# Side-chain swaps in an antibody Fv against a GIY-YIG domain-containing protein

The target, a GIY-YIG domain-containing protein: MANLHYFYVLLCRDQSLYGGYTTDLKRREQEHNKGIGAKYTRAQARRPVKLIYAECFETRSDAMRAEALFKQQTRAQKDQYLANQGVRVPYDRRYRSVMIDKRGAGDESTE

The starting Fv, numbered sequentially along each chain: VH: QITLKESGPTLVKPTQTLTLTCTFSGFSLATSYGLYSWIRQPPGKALEWLASIDWDDEKDYNPSLKSRLTVTKDTSKNQVVLTMTNMDPVDTATYYCARFQPGGFGYWGQGTLVTVSS VL: DIQMTQSPSSLSTSVGDRVTITCRASQDIDEFLAWYQQKPGKAPKLLIYDADTLQSGVASRFSGSGSGTDFTFTISSLQPEDVATYFCQQANSVPFTFGQGTKLEIK

Computed backbone of the complex, before any changes:
């Protein structure tokens, strides 16, 4: 059951972006909203958060690589990346989160 | 370009209820994410945060004033409204609306001075 | 409530000088601290957030540092247009609270 790996992006209450890794998107969003997710989301001005984007991978290493690449970007680069993936920018509450399935797309698949 | 503008009375008598309106331009409250706040500053004194309301209508109030404050959002008018009951001369201040952005209040209205006097 | 205490309360110095203002929080606020500039009759302007991150469009002579309870704001070389009052603000928890301000003047 825990063989799916996600890189995900949250939009925080203060409109900051948080990139993370998880095997369970719903549980992780709930943890952030309780203030027990990450240091970044402990501040009350950053909660509640909304999951706006995720990429699904076969392996942990591929998902964590995606997370690391996203975290290296400036805010302008993050916005452009998400827009290229189909997220509405400026972010718009009327639109559902975007989910991208990248299973089988990586060149470093592991069992 | 995002702008915020406070409107409402500039003179209020003691015990009256103050209602202030913040009108937003450059984005839609109905479609945007955001945290919208009221902050006041008595003449020559520190800023005091009063209340916030977010895109999902979750509200926070300064506990010292909570029984006197109500914040609401009207997305059809693109407005956030503050109501403060039982005004007193010590409530004389410039009242600001502000929008919180990552880490701080990045957008402010010009402010409106409200004087509480008989 | 988290109290924010600034030091000094006022400062008079010369153009080109380095200015340092400190802010102390009554409890641990991690890095969730902002610095503002306010000129007379104007709304505050956000300069720095998350203790050390410069707001877009703000001059690079402004900087911040610190975490936990002790924070520092620096102007590396004071300019005439920097005459203002400077405030810290914690964004860790409600109520959001502000320091009492530091009035900066040029000799």
């Amino acid at each position: 059951m825990a063989n799916l790996h996600y890189f995900y992006v949250l939009l925080c209450r203060d409109q900051s972006l948080y990139g993370g890794y998880t095997t369970d998107l719903k549980r992780r969003e709930q943890e952030h909203n309780k203030g027990i997710g990450a240091k970044y989301t402990r501040a009350q001005a950053r909660r509640p958060v909304k999951l706006i984007y995720a990429e699904c991978f076969e392996t942990r290493s591929d998902a964590m690589r995606a997370e690391a690449l996203f975290k290296q970007q400036t805010r302008a680069q993050k916005d452009q990346y998400l827009a290229n993936q189909g997220v509405r920018v400026p972010y718009d509450r009327r639109y559902r989160s975007v989910m991208i399935d990248k299973r089988g797309a990586g060149d470093e698949s592991t069992e | 370009q995002i702008t915020l503008k406070e409107s409402g009375p500039t003179l209020v008598k003691p015990t009256q209820t103050l209602t202030l309106t913040c009108t937003f331009s450059g984005f839609s409250l109905a479609t945007s994410y955001g945290l919208y706040s009221w902050i006041r500053q008595p003449p020559g004194k520190a800023l005091e945060w009063l209340a916030s309301i977010d895109w999902d209508d979750e509200k926070d109030y300064n506990p010292s004033l909570k029984s006197r404050l109500t914040v609401t959002k009207d997305t059809s008018k693109n407005q956030v409204v503050l109501t403060m009951t039982n005004m007193d001369p010590v409530d004389t201040a410039t009242y600001y609306c502000a929008r919180f952005q990552p880490g701080g209040f990045g957008y402010w209205g010009q402010g409106t001075l409200v004087t509480v006097s008989s | 409530d988290i109290q924010m205490t600034q030091s000094p309360s006022s400062l008079s110095t010369s153009v080109g000088d380095r200015v340092t203002i400190t802010c102390r929080a009554s409890q641990d606020i991690d890095e969730f601290l902002a610095w503002y500039q306010q000129k007379p009759g104007k709304a505050p302007k956000l300069l720095i957030y998350d203790a050390d991150t410069l707001q877009s469009g703000v001059a690079s002579r402004f900087s911040g540092s610190g975490s936990g309870t002790d924070f520092t704001f620096t102007i590396s070389s004071l300019q005439p247009e920097d005459v203002a009052t400077y405030f810290c603000q914690q964004a860790n928890s409600v109520p959001f609270t502000f320091g009492q301000g530091t009035k900066l003047e040029i000799k």

All structures and binding outcomes here were predicted by computation, not measured.

## Design 1: VH Pro102Arg

VH Pro102, in CDR-H3, rested against target Asp14, Gln15 and Ser16. Arginine was predicted to leave binding about the same and was not kept. It hydrogen-bonded to target Asp14 through its backbone but lay against target Arg75, where charge repulsion may have offset the gain.

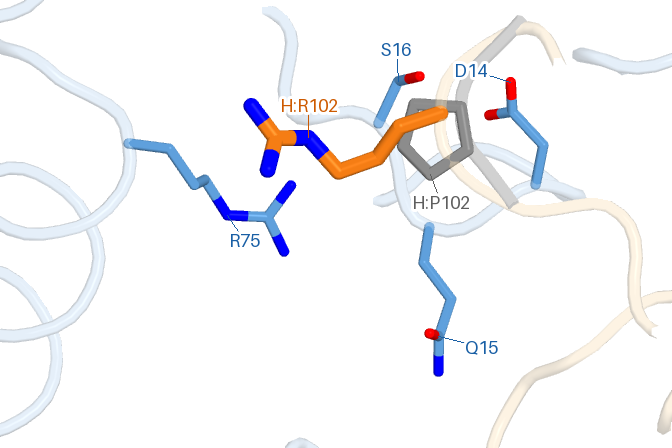
VH Pro102Arg, with the old side chain gray, the new one orange, and target Asp14, Gln15, Ser16 and Arg75 blue. Throughout, dashed lines are the polar contacts of just the one model drawn; the discussion ignores those that don't recur across predictions.

## Design 2: VH Tyr33His

In CDR-H1, VH Tyr33 nestled among target Leu11, Lys50, Tyr91, Asp92 and Arg93. Histidine was predicted to weaken binding. It gained a backbone hydrogen bond to target Gln15 but lost Lys50, suggesting that the smaller ring filled this site less well.

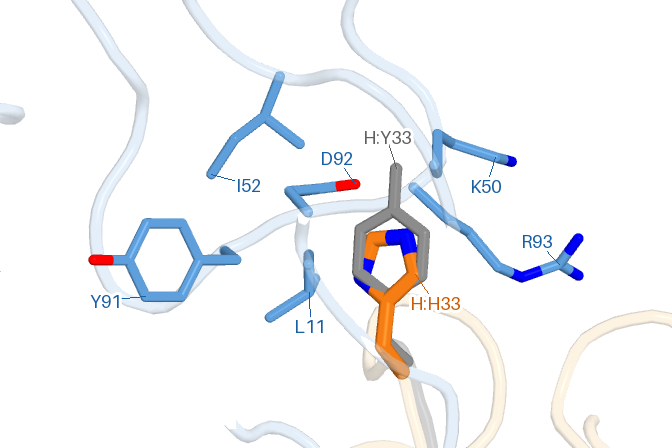
VH Tyr33His among target Leu11, Lys50, Tyr91, Asp92 and Arg93.

## Design 3: VH Arg99Gly/Gly103Asn

VH Arg99 hydrogen-bonded to target Gln15, and the VH Gly103 backbone to target Asp14. Swapping both was predicted to destabilize the complex. Both bonds vanished, and the asparagine only grazed target Asp14 and Arg46. Either swap could have been responsible.

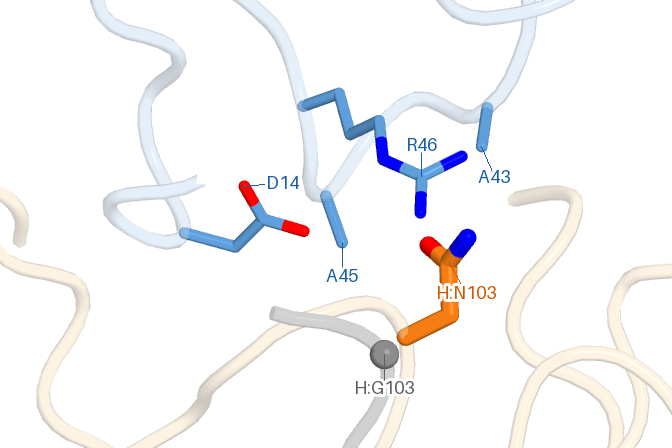
VH Gly103Asn near target Asp14 and Arg46.

## Design 4: VH Glu58Gln/Pro102Arg

VH Glu58, in CDR-H2, brushed target Arg13, while VH Pro102 lay on target Asp14 through Ser16. This pair of swaps was predicted to strengthen binding, giving a new best design so far.

The arginine again bonded to the target Asp14 backbone, while the glutamine only skimmed target Arg13, Arg47 and Pro48. Since arginine alone had made little difference, the glutamine or the combination presumably mattered, though the contacts did not show why.

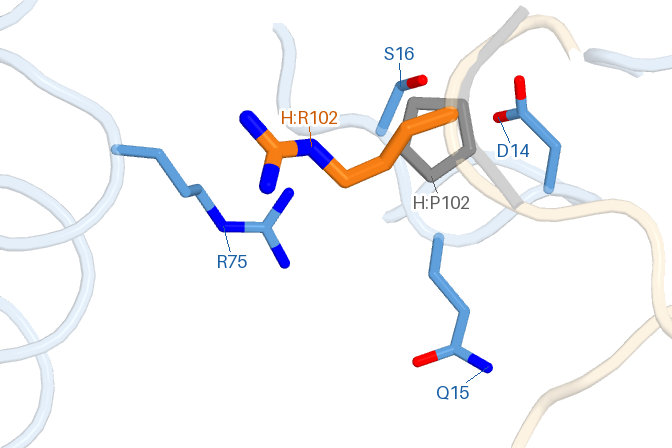
VH Pro102Arg beside target Asp14 and Arg75.

## Design 5: VH Ala30Gln/Asp54Gln/Gln58Trp

The VH Ala30 backbone bonded to target Arg93, and VH Asp54 formed a salt bridge with target Arg13, which VH Gln58 lightly touched. The swaps were predicted to weaken binding greatly. VH Gln54 offered Arg13 a neutral hydrogen bond, VH Gln30 lost the backbone bond, and the tryptophan made little contact. Losing the charge pair plausibly contributed.

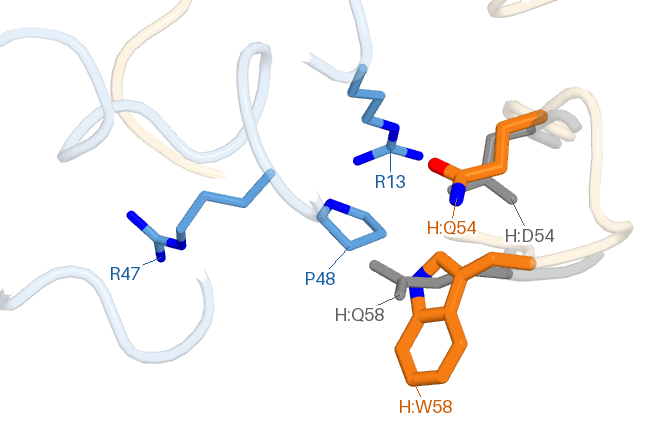
VH Asp54Gln/Gln58Trp with target Arg13, Arg47 and Pro48.

## Design 6: VH Asp60Asn/Phe100Tyr/Gly106Ala

VH Asp60 also paired with target Arg13, VH Phe100 leaned on target Asp14 and Ala45, and VH Gly106 had no consistent target contact. Together the swaps were predicted to stabilize the complex, and all were carried forward.

The asparagine held Arg13 by a hydrogen bond, the tyrosine kept the same neighbours, and the alanine stayed off the target. These contacts left the gain unexplained, but suggested that this salt bridge was dispensable.

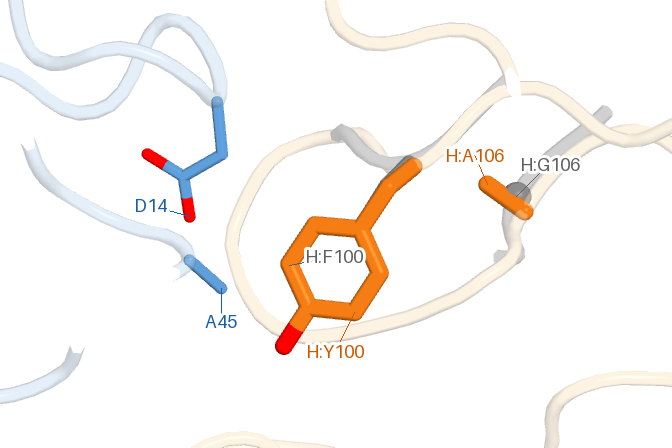
VH Phe100Tyr/Gly106Ala with target Asp14 and Ala45.

## Design 7: VH Arg102Asn and VL Asp30Ser/Ala91Asp

VH Arg102 contacted target Asp14 and Arg75. VL Asp30 lay against target Lys39 and paired with Arg42, and VL Ala91 grazed target Ala43 through Ala45. The swaps were predicted to destabilize the complex severely. The asparagine kept the Asp14 backbone bond and the new aspartate met Ala45, but serine lost the Arg42 salt bridge, a likely cost on this basic patch.

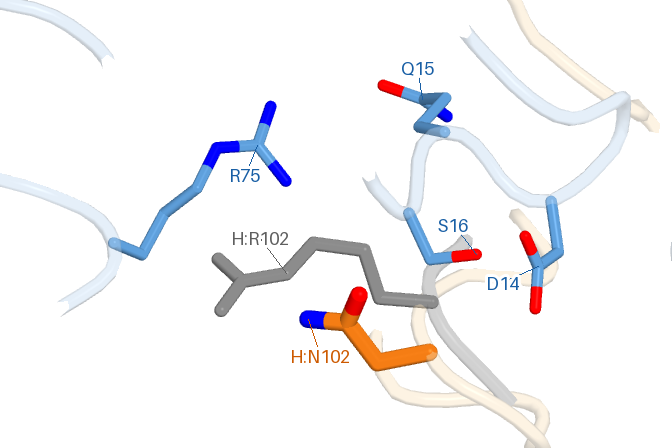
VH Arg102Asn near target Asp14 and Arg75.

## Design 8: VH Asn60Asp/Arg102Pro

VH Asn60 hydrogen-bonded to target Arg13, and VH Arg102 to the target Asp14 backbone. Reverting both was predicted to weaken binding. The Arg13 salt bridge returned, but the backbone bond went. Proline has no amide hydrogen to donate, which may have been part of the cost.

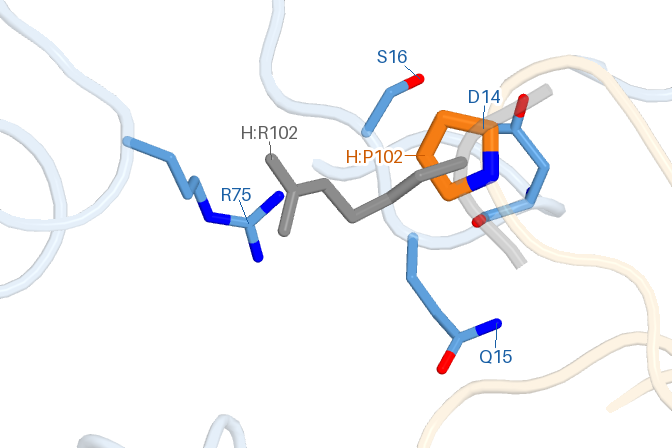
VH Arg102Pro with target Asp14, Ser16 and Arg75.

## Design 9: VH Gln101Leu

VH Gln101 made only glancing contact with target Asp14 and Gln15. Leucine was predicted to leave stability essentially unchanged, so design 6 remained the best design so far. Both the leucine and VH Tyr33 settled against Gln15, apparently without enough benefit to matter.

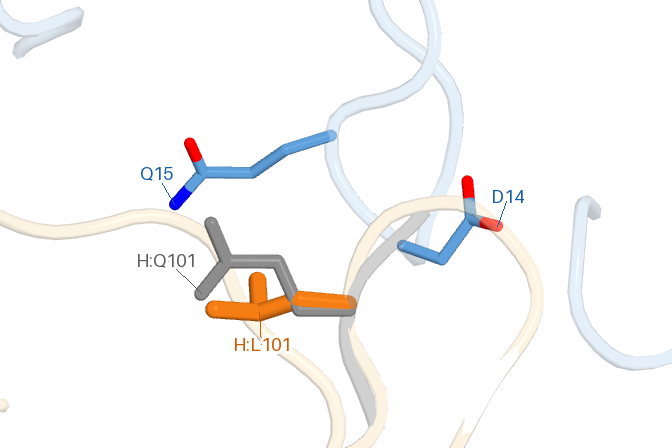
VH Gln101Leu beside target Asp14 and Gln15.

## Design 10: VH Gly34Trp/Arg99Asn and VL Asp50Pro

VH Gly34 skimmed target Arg13 and Gln15, VH Arg99 now only brushed Gln15, and VL Asp50 paired with target Arg46. The swaps were predicted to weaken binding sharply. No reliable binding arrangement emerged, so crowding by tryptophan or a lost salt bridge remained guesses.

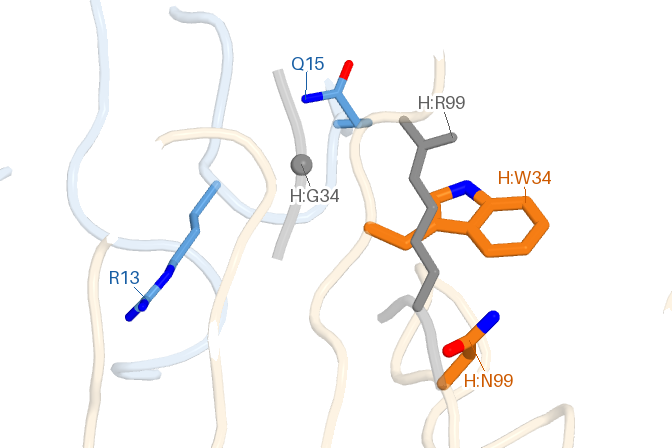
VH Gly34Trp/Arg99Asn with target Arg13 and Gln15.

## Design 11: VH Ala30Glu/Gly103Asp and VL Ala91Tyr

The backbones of VH Ala30 and Gly103 bonded to target Arg93 and Asp14 respectively, while VL Ala91 sat loosely by target Ala45. This combination was predicted to destabilize the complex greatly. The glutamate kept its bond and the tyrosine pressed on Ala45, but VH Asp103 disengaged, perhaps because of its bulk or repulsion from Asp14.

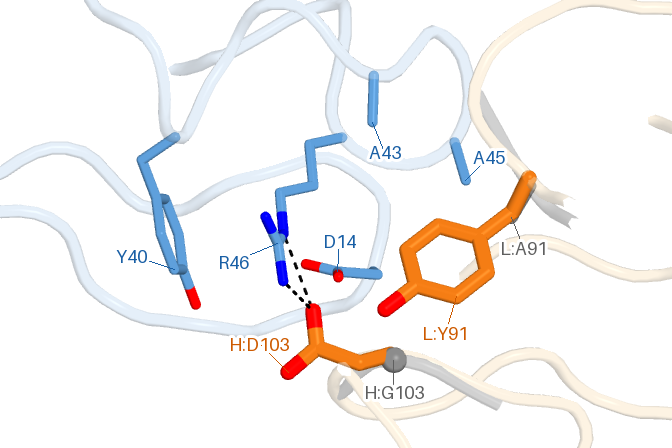
VL Ala91Tyr and VH Gly103Asp near target Asp14, Ala45 and Arg46.

## Design 12: VH Thr31Leu/Arg99Thr

VH Thr31 bonded to the target Arg93 backbone and lay against Arg94, while VH Arg99 grazed target Gln15. The pair of swaps was predicted to weaken binding. Leucine preserved the contacts, and VH Thr99 no longer reached the target, a small change that gave no clear explanation.

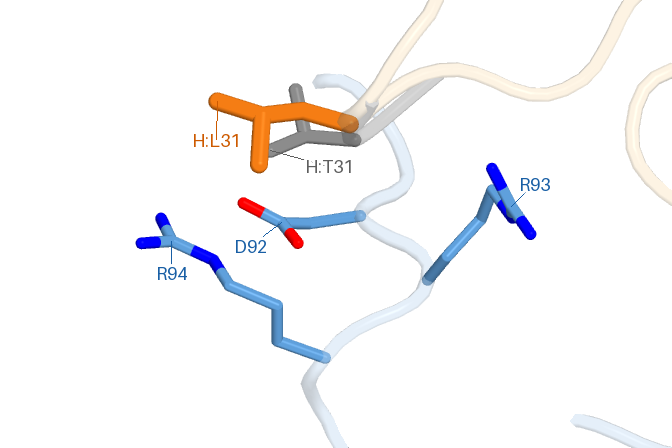
VH Thr31Leu beside target Asp92, Arg93 and Arg94.

## Design 13: VH Ser32Trp/Tyr33His

VH Ser32 brushed target Tyr91 and Arg93, next to the broad contacts of VH Tyr33. Replacing both was predicted to destabilize the complex. Tryptophan reached target Pro90, but histidine retained only target Gln15 and Arg93, and VH Ala30 and Thr31 lost their backbone bonds. The CDR-H1 loop had probably shifted.

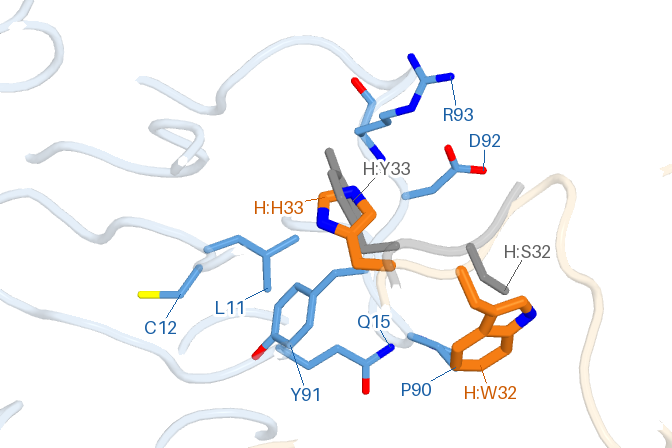
VH Ser32Trp/Tyr33His with target Gln15, Pro90, Tyr91 and Arg93.

## Design 14: VH Asp54Asn/Arg102Ala and VL Asn92Tyr

VH Asp54 paired with target Arg13, while VH Arg102 and VL Asn92 made backbone bonds to target Asp14 and Gln44 respectively. These swaps were predicted to weaken binding drastically. The complex could not be modelled with confidence, possibly because several anchors were disturbed at once.

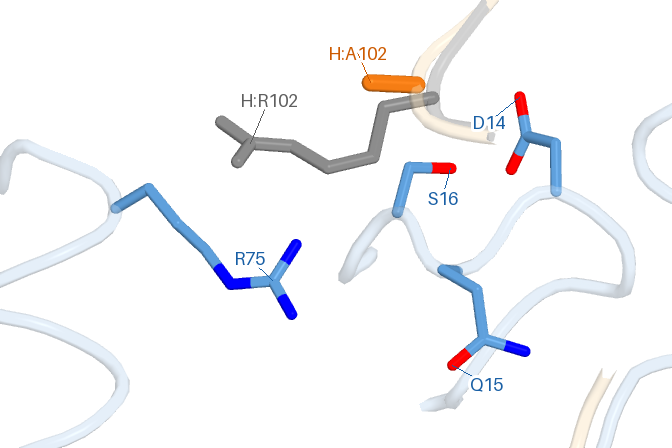
VH Arg102Ala with target Asp14 and Arg75.

## Design 15: VH Gln101Tyr

VH Gln101 still hardly reached target Asp14 and Gln15. Tyrosine was predicted to strengthen binding, and this became the best design so far.

Its ring lay against Gln15, as VH Tyr33 now did, and VH Trp55 regained contact with target Arg13. Leucine had also reached Gln15 without benefit, so a flat aromatic face with a polar hydroxyl may have suited this polar surface better.

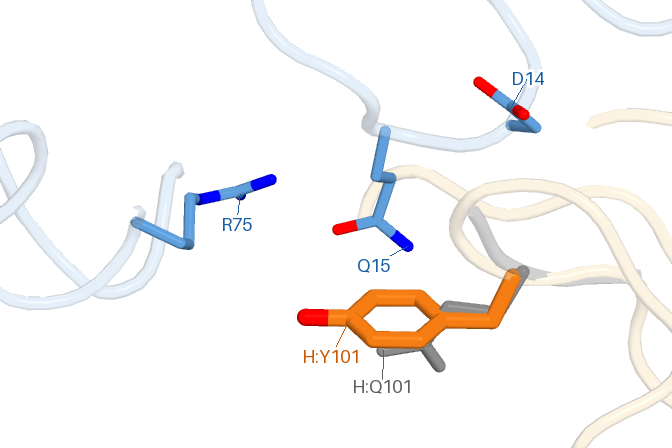
VH Gln101Tyr near target Asp14, Gln15 and Arg75.

## Design 16: VH Tyr101Ser/Arg102Trp

VH Tyr101 covered target Gln15, and VH Arg102 met target Asp14 and Arg75. Swapping them was predicted to destabilize the complex. Serine hydrogen-bonded to Gln15, and tryptophan kept the backbone bond while touching Gln15 and Arg75. Removing the like-charge pairing apparently did not make up for what was lost, possibly the tyrosine's packing.

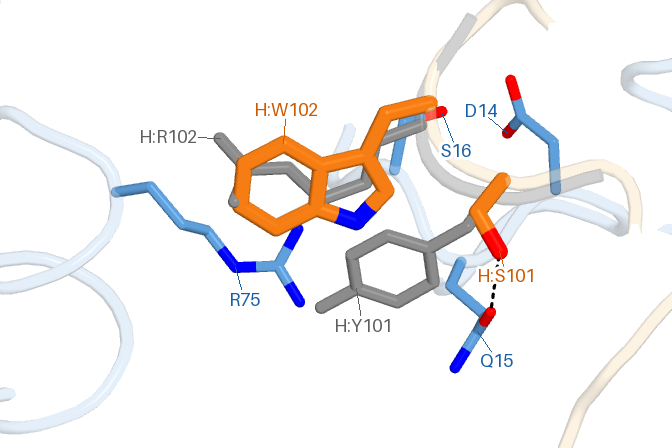
VH Tyr101Ser/Arg102Trp with target Asp14, Gln15 and Arg75.

## Design 17: VH Tyr100Phe/Tyr101Gln/Arg102Pro

These CDR-H3 residues together contacted target Asp14, Gln15, Ala45 and Arg75. Restoring the starting residues was predicted to weaken binding greatly. Phenylalanine kept its neighbours, but glutamine lost Gln15 and proline lost the Asp14 backbone bond, making those two the likelier causes.

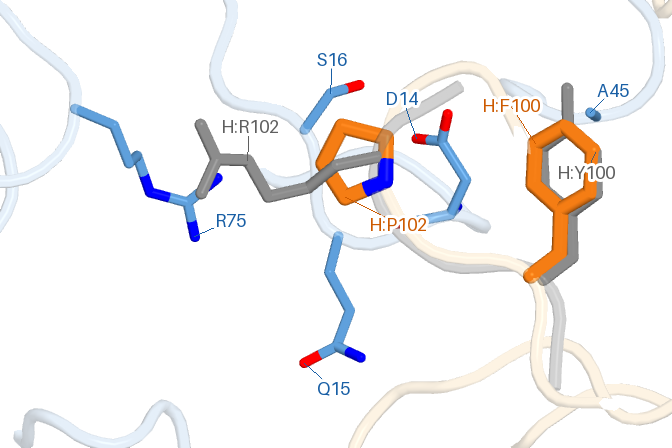
VH Tyr100Phe/Arg102Pro among target Asp14, Gln15, Ser16 and Ala45.

## Design 18: VH Tyr33Leu/Gly103Gln and VL Asp50Glu

VH Tyr33 by now also hydrogen-bonded to target Lys50, VH Gly103 bonded to target Asp14, and VL Asp50 paired with target Arg46. The swaps were predicted to destabilize the complex severely. Glutamate kept the salt bridge, but leucine lost target Lys50 and Asp92, and glutamine traded Asp14 for target Tyr40 and Arg46. The VH swaps therefore seemed the more damaging.

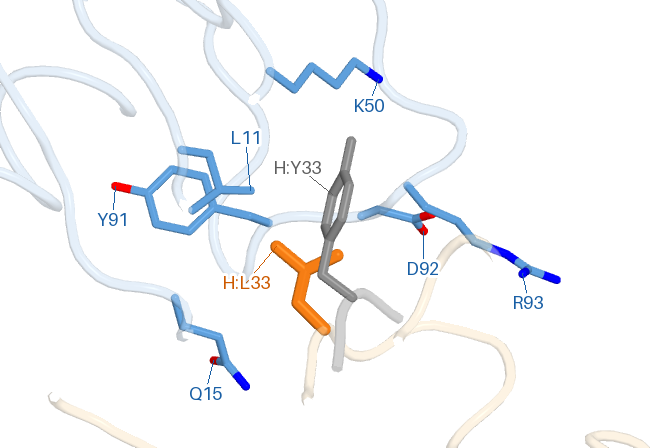
VH Tyr33Leu among target Leu11, Gln15, Lys50, Tyr91 and Arg93.

## The final design

Design 15 was the best overall, carrying VH Glu58Gln/Asp60Asn/Phe100Tyr/Gln101Tyr/Pro102Arg/Gly106Ala with VL unchanged. Together these swaps were predicted to strengthen binding greatly over the start, with a confidently modelled interface.

Its sequence: VH: QITLKESGPTLVKPTQTLTLTCTFSGFSLATSYGLYSWIRQPPGKALEWLASIDWDDQKNYNPSLKSRLTVTKDTSKNQVVLTMTNMDPVDTATYYCARYYRGGFAYWGQGTLVTVSS VL: DIQMTQSPSSLSTSVGDRVTITCRASQDIDEFLAWYQQKPGKAPKLLIYDADTLQSGVASRFSGSGSGTDFTFTISSLQPEDVATYFCQQANSVPFTFGQGTKLEIK

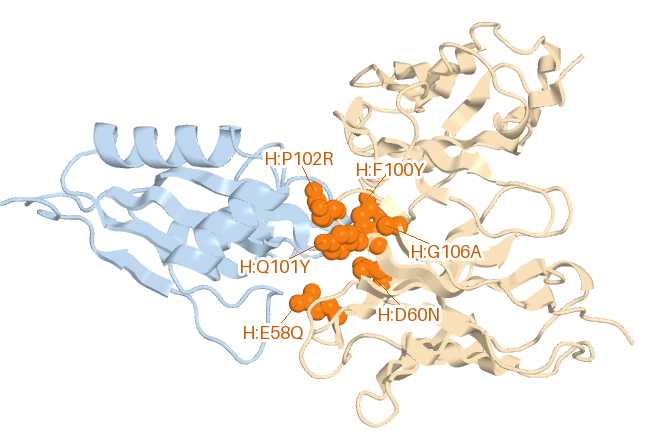
The final complex, with the target pale blue, the binder pale orange and the changed side chains as orange spheres.

## What this target wants from a binder

The predictions favored tyrosine at VH 33, spanning target Leu11, Lys50 and Tyr91 through Arg93, and at VH 101, against target Gln15. Both preferences had support from single swaps. Around target Asp14, they favored an aromatic ring at VH 100 and backbone hydrogen bonds from VH Arg102 and Gly103, although the arginine appeared helpful only in combination.

The favored designs met the target's basic residues with acids: VH Asp54 for Arg13, VL Asp30 for Arg42, VL Glu31 for Lys39 and VL Asp50 for Arg46. They also kept backbone bonds from VH Ala30, Thr31 and Trp55 to target Arg93, and from VL Asn92 and Val94 to target Gln44.

The predictions argued against shrinking VH Tyr33. Less certainly, since these swaps came in groups, they disfavored adding a side chain at VH 103, replacing VH Arg99, restoring proline at VH 102, or neutralizing VH Asp54, VL Asp30 or VL Asp50.